A binder for this site had to cover a chemically mixed surface, made mostly of β-strands, on which nonpolar side chains lay among charged and hydroxyl-bearing ones. Covering nonpolar groups is usually favorable, whereas taking water away from polar groups carries a cost unless they find new partners. The target was an ABC transporter permease from Bacillus, possibly a single domain of it, and the binder was a 66-residue miniprotein with three helices.

Target sequence: MDETPLYNNHISQNDLPSCTIEEERKIPFCCVIPLPHGFRLVPYCKPQLVYNIGCLGTTKEMCRKTIQVEDCGQTEIDLHILKAKGCISFLVNIDVEPVCEKDVCSSAPHTKEMILCCEGTVCVDQTLKCSINCLPDTHLDCEHVQVCDLQAKPICEDCCHFIKVTGYFQICSD

Starting binder: MTLLEFFASLNPMEREVILEFLKKHSKKIKEILSKHDSPEKREKALKKYAEGLEDIVRSEFAKSNQ

Co-folded model of the target and the binder:
Amino acid sequence: MDETPLYNNHISQNDLPSCTIEEERKIPFCCVIPLPHGFRLVPYCKPQLVYNIGCLGTTKEMCRKTIQVEDCGQTEIDLHILKAKGCISFLVNIDVEPVCEKDVCSSAPHTKEMILCCEGTVCVDQTLKCSINCLPDTHLDCEHVQVCDLQAKPICEDCCHFIKVTGYFQICSD
Amino acid sequence: MTLLEFFASLNPMEREVILEFLKKHSKKIKEILSKHDSPEKREKALKKYAEGLEDIVRSEFAKSNQ
């Protein structure tokens, strides 16, 4: 038998499709802002998000697992697990404007838009990486915590007007 | 399903752990391969090991944010 493992020579990352399990790694967040009557979300305005990861950290865990293969017996492995645990606190700003500018008065000259805010905290308990080998210590920086699909949408239900801000965090350990 | 098609169904993290396992346990893998005298049987045995690892790894990732 060739010393080079068959699976390494015939299977490379370039030949494999992208991962389809990204939904399990998404950490959704949401906050809702009451929208006063006579105001609307500024068109095409992207929400501004800041988030604090000071209470987000990593832990390393190990569990022993057994792989049972018929005809080959059992094989035990030590599975090393890197997890992100803690919380992410966030603050969102959105811009709103008068629907009819003639009906809106300001205590300050030249003010056309106002900023509305909402805030929240999401809990994190996510496996970042598994390995058969010991995992190195990992520190999470803001570069490791990405924000995707950040958007604000008006909610129009009966007499209630709100802006719903949604998105998700994605944590990358590399 | 071929072994390549099976590996194509995995996410990158699952593939990494499985490849680490196969490398680390190369002696056991060589023993398994020597028991089978056809390429089809050898591929099937490797696939069974890979499937067992997939189940373990996928279970750990499924615990995330649950």
């Amino acid at each position: 038998m060739d010393e080079t493992p068959l699976y390494n020579n015939h299977i490379s990352q370039n030949d494999l499709p992208s991962c389809t399990i990204e939904e399990e790694r998404k950490i959704p967040f949401c906050c809702v802002i009451p929208l006063p009557h006579g105001f609307r979300l500024v068109p095409y305005c992207k929400p501004q998000l800041v988030y604090n990861i000071g209470c987000l950290g990593t832990t390393k865990e190990m569990c022993r697992k057994t792989i049972q293969v018929e005809d080959c017996g059992q094989t035990e492995i030590d599975l090393h697990i890197l997890k992100a645990k803690g919380c992410i606190s966030f603050l969102v700003n959105i811009d709103v404007e008068p629907v009819c500018e003639k009906d809106v008065c300001s205590s300050a000259p030249h003010t056309k838009e106002m900023i509305l805010c909402c805030e929240g905290t999401v809990c994190v308990d996510q496996t970042l990486k598994c390995s058969i080998n010991c995992l190195p210590d990992t520190h999470l920086d803001c570069e490791h915590v990405q924000v995707c699909d950040l958007q604000a949408k008006p909610i129009c239900e009966d007499c209630c007007h709100f802006i719903k801000v949604t998105g998700y965090f994605q944590i990358c350990s590399d | 399903m071929t072994l390549l098609e099976f590996f194509a169904s995995l996410n990158p993290m699952e593939r990494e752990v499985i490849l680490e396992f196969l490398k680390k346990h190369s002696k056991k893998i060589k023993e398994i391969l020597s028991k089978h005298d056809s390429p089809e049987k050898r591929e099937k045995a490797l696939k069974k090991y890979a499937e067992g690892l997939e189940d373990i790894v996928r279970s750990e990732f499924a615990k995330s944010n649950q």

All structures and effects on binding were computed, and none was tested by experiment. Each trial altered the parent sequence, meaning the best design up to that point. Residues belong to the binder unless marked as the target's.

Trial 1 combined E16→A in helix 2 with E60→D in helix 3, and the pair was predicted to impair binding. E16 had formed a salt bridge with target K129, while E60 had rested against target I81 and hydrogen-bonded through its backbone to target T127. Alanine removed a charge and aspartate shortened a side chain, but the variant had no reliable bound pose, and neither could be blamed individually. Both were discarded.

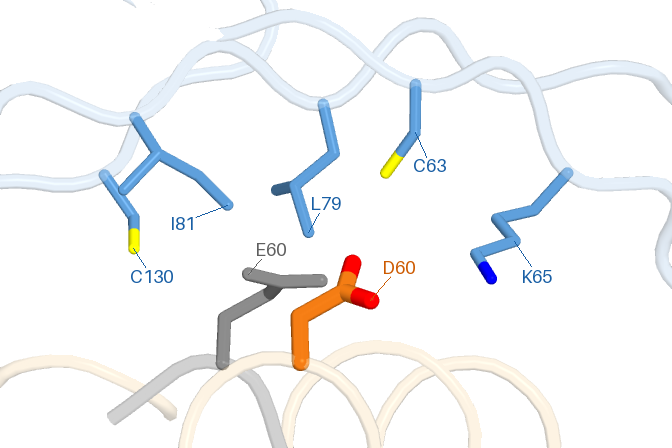
E60→D near target C63, K65, L79, I81 and C130, with the old side chain gray, the new one orange and target residues blue. Only one of the repeated predictions is pictured each time, with dashes for its possible hydrogen bonds; the text goes by what most predictions agree on, which may be fewer bonds.

In trial 2, E16→Y alone was inferior by the score. Tyrosine could not supply a negative charge opposite target K129, and again no dependable pose emerged. Losing the salt bridge was a plausible cause common to both trials, although the ring's bulk may also have mattered. E16 stayed.

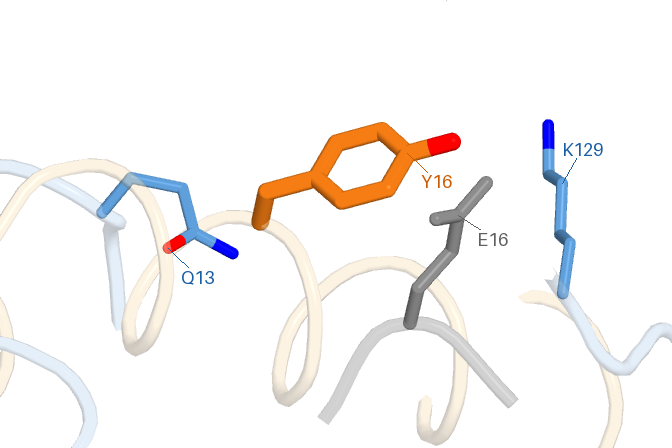
E16→Y near target Q13 and K129, with the variant laid onto the parent's pose.

Trial 3 paired M13→Q with I32→M, both in helix 2, and was predicted to improve binding. M13 had simply leaned on target R25, whereas glutamine hydrogen-bonded to that arginine and to the backbone of target L128. At position 32, the longer, unbranched methionine kept the contact with target C72 and also reached target G73. Either could have supplied the gain, and both entered the parent sequence.

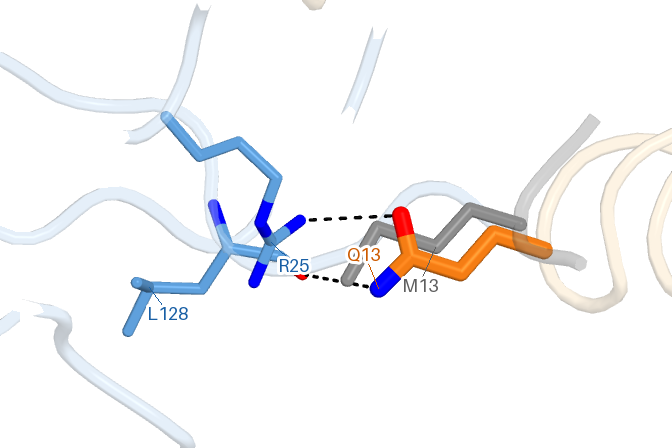
M13→Q beside target R25 and L128.

Trial 4, K28→E in helix 2, left the score essentially unchanged. Lysine and glutamate alike only grazed target Q74 and T75, so the reversed charge apparently had little to act on. It was not adopted.

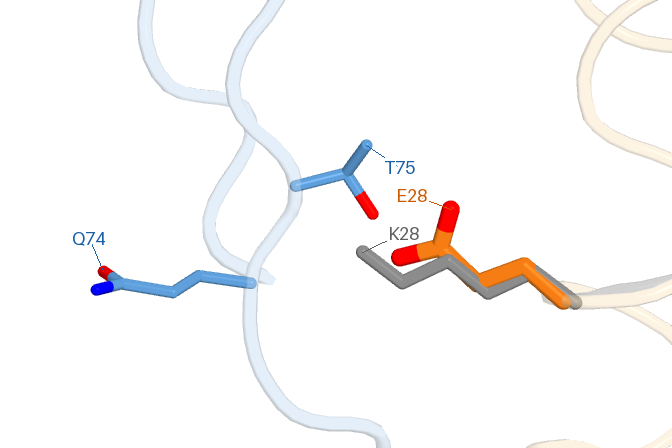
K28→E near target Q74 and T75, with the old binder laid onto the new pose.

In trial 5, K48→R in helix 3 made no appreciable difference to predicted binding. Lysine had lain against target V69, and arginine instead formed a salt bridge with target E70. An ion pair can gain little over what water already offers its partners, which may explain why this one brought no advantage. K48 was retained.

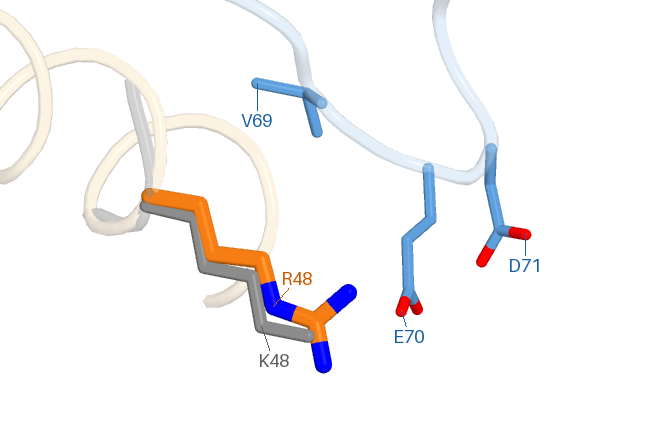
K48→R near target V69, E70 and D71, with the old binder laid onto the new pose.

Trial 6 introduced E20→W in helix 2 and was predicted to impair binding severely. The glutamate had hydrogen-bonded to target S131 and the backbone of target I132, while also packing against that isoleucine. Tryptophan was probably too bulky here and could not accept hydrogen bonds as a carboxylate does. No credible pose was found, and E20 stayed.

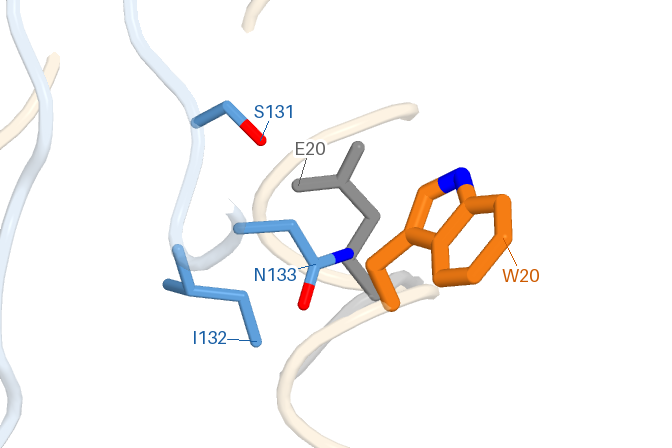
E20→W near target S131, I132 and N133, with the variant laid onto the parent's pose.

With F61→E in helix 3, trial 7 was far inferior by the score. The phenyl ring had covered target R25 and the strand running from target T127 to C130. Despite the arginine and lysine there, the glutamate variant yielded no reliable pose, suggesting that this patch needed broad nonpolar contact more than an opposite charge. F61 was kept.

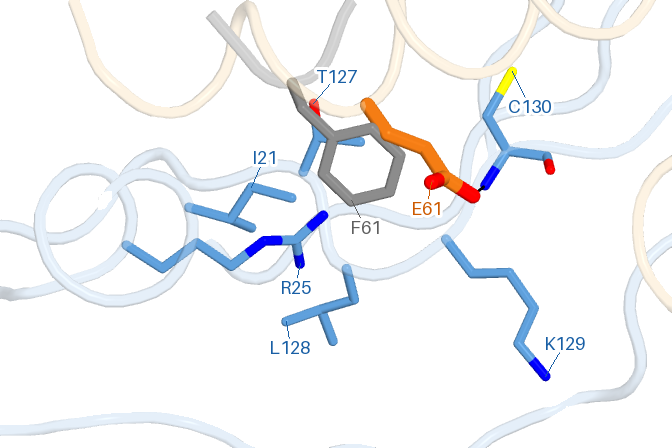
F61→E near target I21, R25 and T127 to C130.

Trial 8 tested K48→L, and predicted binding stayed about the same. Leucine rested on target V69 just as lysine had, presumably standing in for lysine's hydrocarbon stem. With arginine also tolerated, position 48 appeared not to depend on charge. The parent sequence stood.

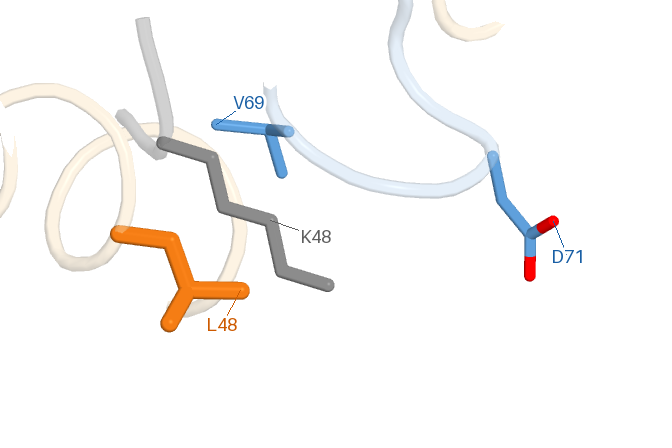
K48→L near target V69 and D71.

In trial 9, Y49→F in helix 3 proved superior by the score. Tyrosine had packed against target I67, V69 and C72, while phenylalanine kept the first two and met target T75 in place of the cysteine. Removing the hydroxyl may have let the ring settle on this largely nonpolar patch without stripping water from a polar group. Elsewhere, F21 gained contact with target I132 and K28 hydrogen-bonded to target T75, although E20 lost its hydrogen bonds in this model. F49 was carried forward.

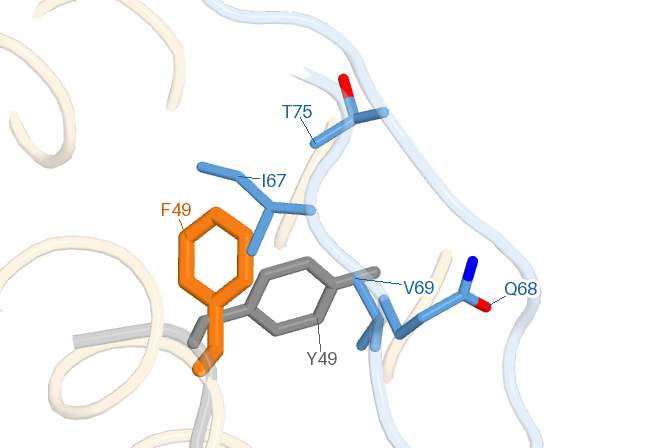
Y49→F among target I67, Q68, V69 and T75, with the old binder laid onto the new pose.

Trial 10 made the substitution H36→L in the loop after helix 2, which was predicted to improve binding. Histidine had hydrogen-bonded to the backbone of target E70 and touched target C72, yet leucine only brushed target D71 and C72. These local contacts did not explain the gain. E20 recovered its hydrogen bonds to target S131 and I132, so the effect may have come through the seating of helix 2. L36 joined the parent sequence.

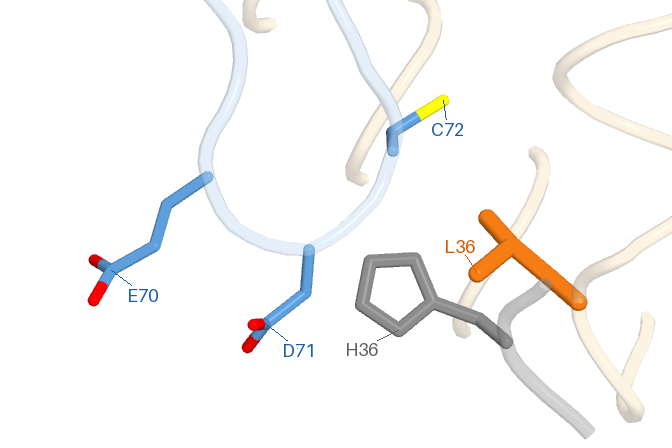
H36→L near target E70, D71 and C72.

Trial 11 tried L33→K in helix 2, and the prediction was greatly impaired binding. Leucine had made only glancing contact with target C72, and lysine did no more with target E3, so direct contacts hardly accounted for the size of the loss. However, F21 lost contact with target I67 and M32 with target G73. Leucine may have supported the helical packing that positioned those residues, and it was retained.

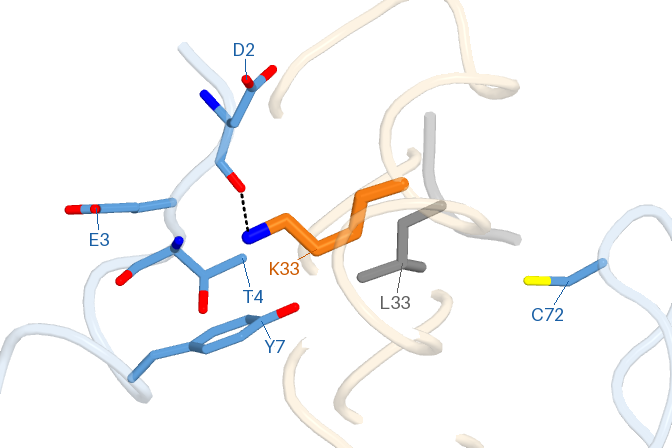
L33→K near target D2, E3, T4, Y7 and C72.

Trial 12 joined L3→H in helix 1 to F61→P and came out far inferior by the score. L3 had had no consistent contact with the target, whereas F61 had spanned target T127 to C130. Proline removed that aromatic surface and, lacking a backbone NH, could have distorted helix 3. The absence of a trustworthy pose echoed F61→E, though a contribution from H3 could not be excluded. Neither was kept.

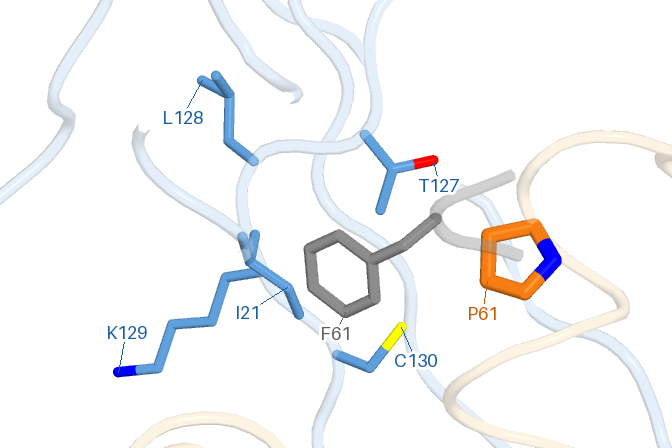
F61→P near target I21 and T127 to C130, with the variant laid onto the parent's pose.

In trial 13, N11→T in the loop after helix 1 accompanied the reversion F49→Y, and together they were predicted to impair binding. Asparagine had contacted target C19 and I21, but threonine scarcely reached the latter. The restored tyrosine hydrogen-bonded to the backbone of target G73 while giving up contact with target T75. The outcome agreed with the earlier preference for phenylalanine, although T11 may have shared the cost. Both were dropped.

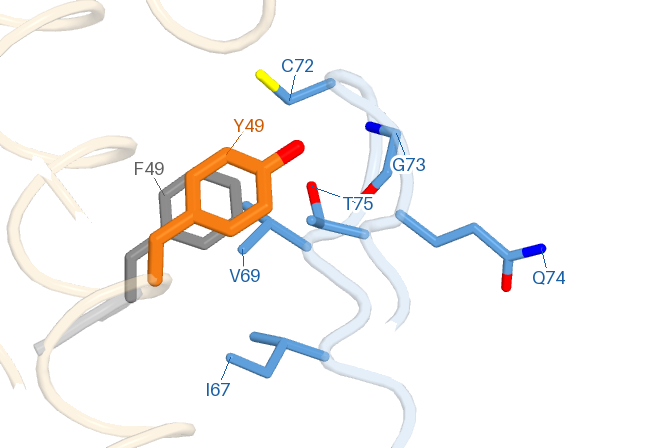
F49→Y among target I67, V69 and C72 to T75.

Trial 14, Q66→N at the binder's C-terminus, was neutral by the score. Glutamine had made no lasting contact, and asparagine touched target I27. A chain end is often mobile, so that contact probably counted for little. Q66 remained.

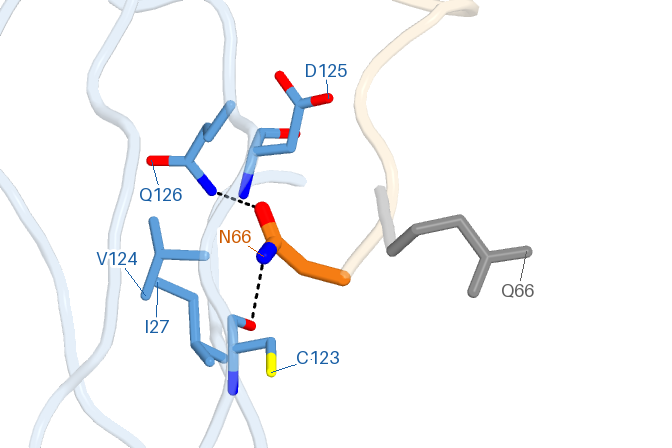
Q66→N near target I27 and C123 to Q126, with the old binder laid onto the new pose.

Trial 15 revisited K28→E, now in a parent sequence containing F49 and L36, and it was predicted to improve binding. Where lysine had only skimmed target Q74 and T75, glutamate hydrogen-bonded to T75. H25 also gained a hydrogen bond to that threonine, and L53 reached target I132. The intervening substitutions may have placed helix 2 so that the carboxylate could meet its partner, a reminder that a neutral result holds only for the background tested. E28 was adopted.

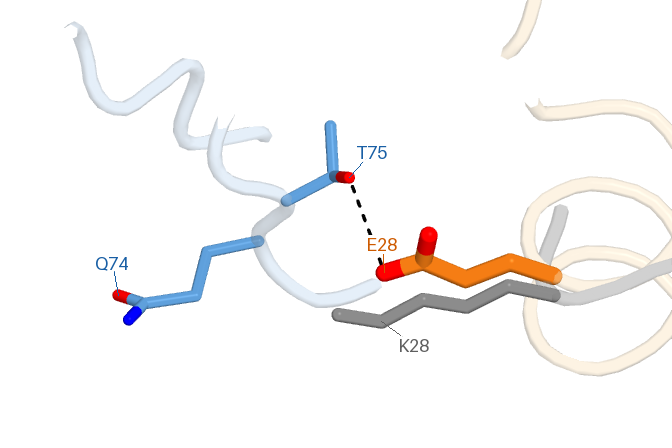
K28→E beside target Q74 and T75.

Trial 16 combined L53→M in helix 3 with Q66→N and left predicted binding about level. Methionine kept leucine's contact with target I67 and exchanged target I132 for I77, apparently trading one nonpolar contact for a similar one. N66 barely approached target K26 and D125. Neither substitution was carried forward.

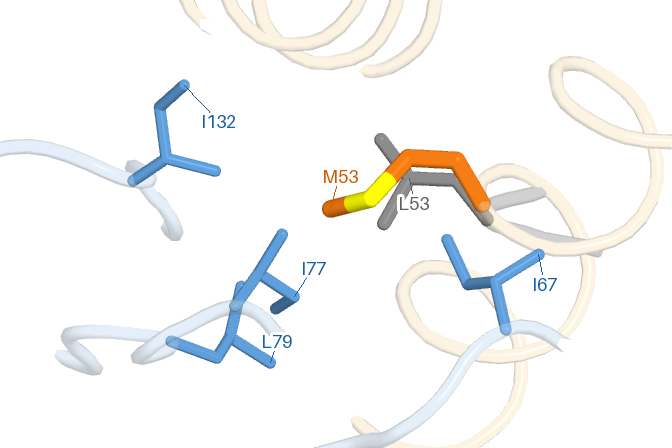
L53→M among target I67, I77, L79 and I132.

The best design overall came from trial 15 and carried M13→Q, K28→E, I32→M, H36→L and Y49→F. It was far superior to the starting binder by the score, and its interface was modeled with confidence.

Final binder: MTLLEFFASLNPQEREVILEFLKKHSKEIKEMLSKLDSPEKREKALKKFAEGLEDIVRSEFAKSNQ

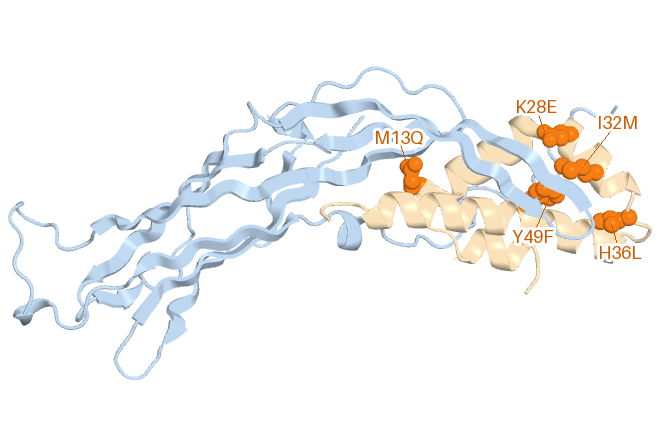
The whole final complex, with the target pale blue, the binder pale orange and side chains that differ from the start shown as orange spheres.

Taken together, the predictions favored nonpolar side chains from helices 2 and 3 covering the target's strands. Phenylalanine suited position 61, over target T127 to C130, and outperformed tyrosine at position 49, over target I67, V69, C72 and T75. V17, F21, L53 and I56 extended this cover, notably around target I67 and I132, though of these only L53 was varied. Around that core, the predictions favored glutamate at position 20 for target S131 and I132, and at position 28 for target T75 once F49 and L36 were present. E16 was also worth keeping, although its salt bridge was not evident in the final model. Q13 and M32 were favored as a pair, and leucine at positions 33 and 36 despite little direct contact.

Positions 48 and 66 tolerated the alternatives tried. The changes to avoid, according to the predictions, were large aromatics in place of E16 or E20, lysine at position 33, and glutamate or probably proline in place of F61.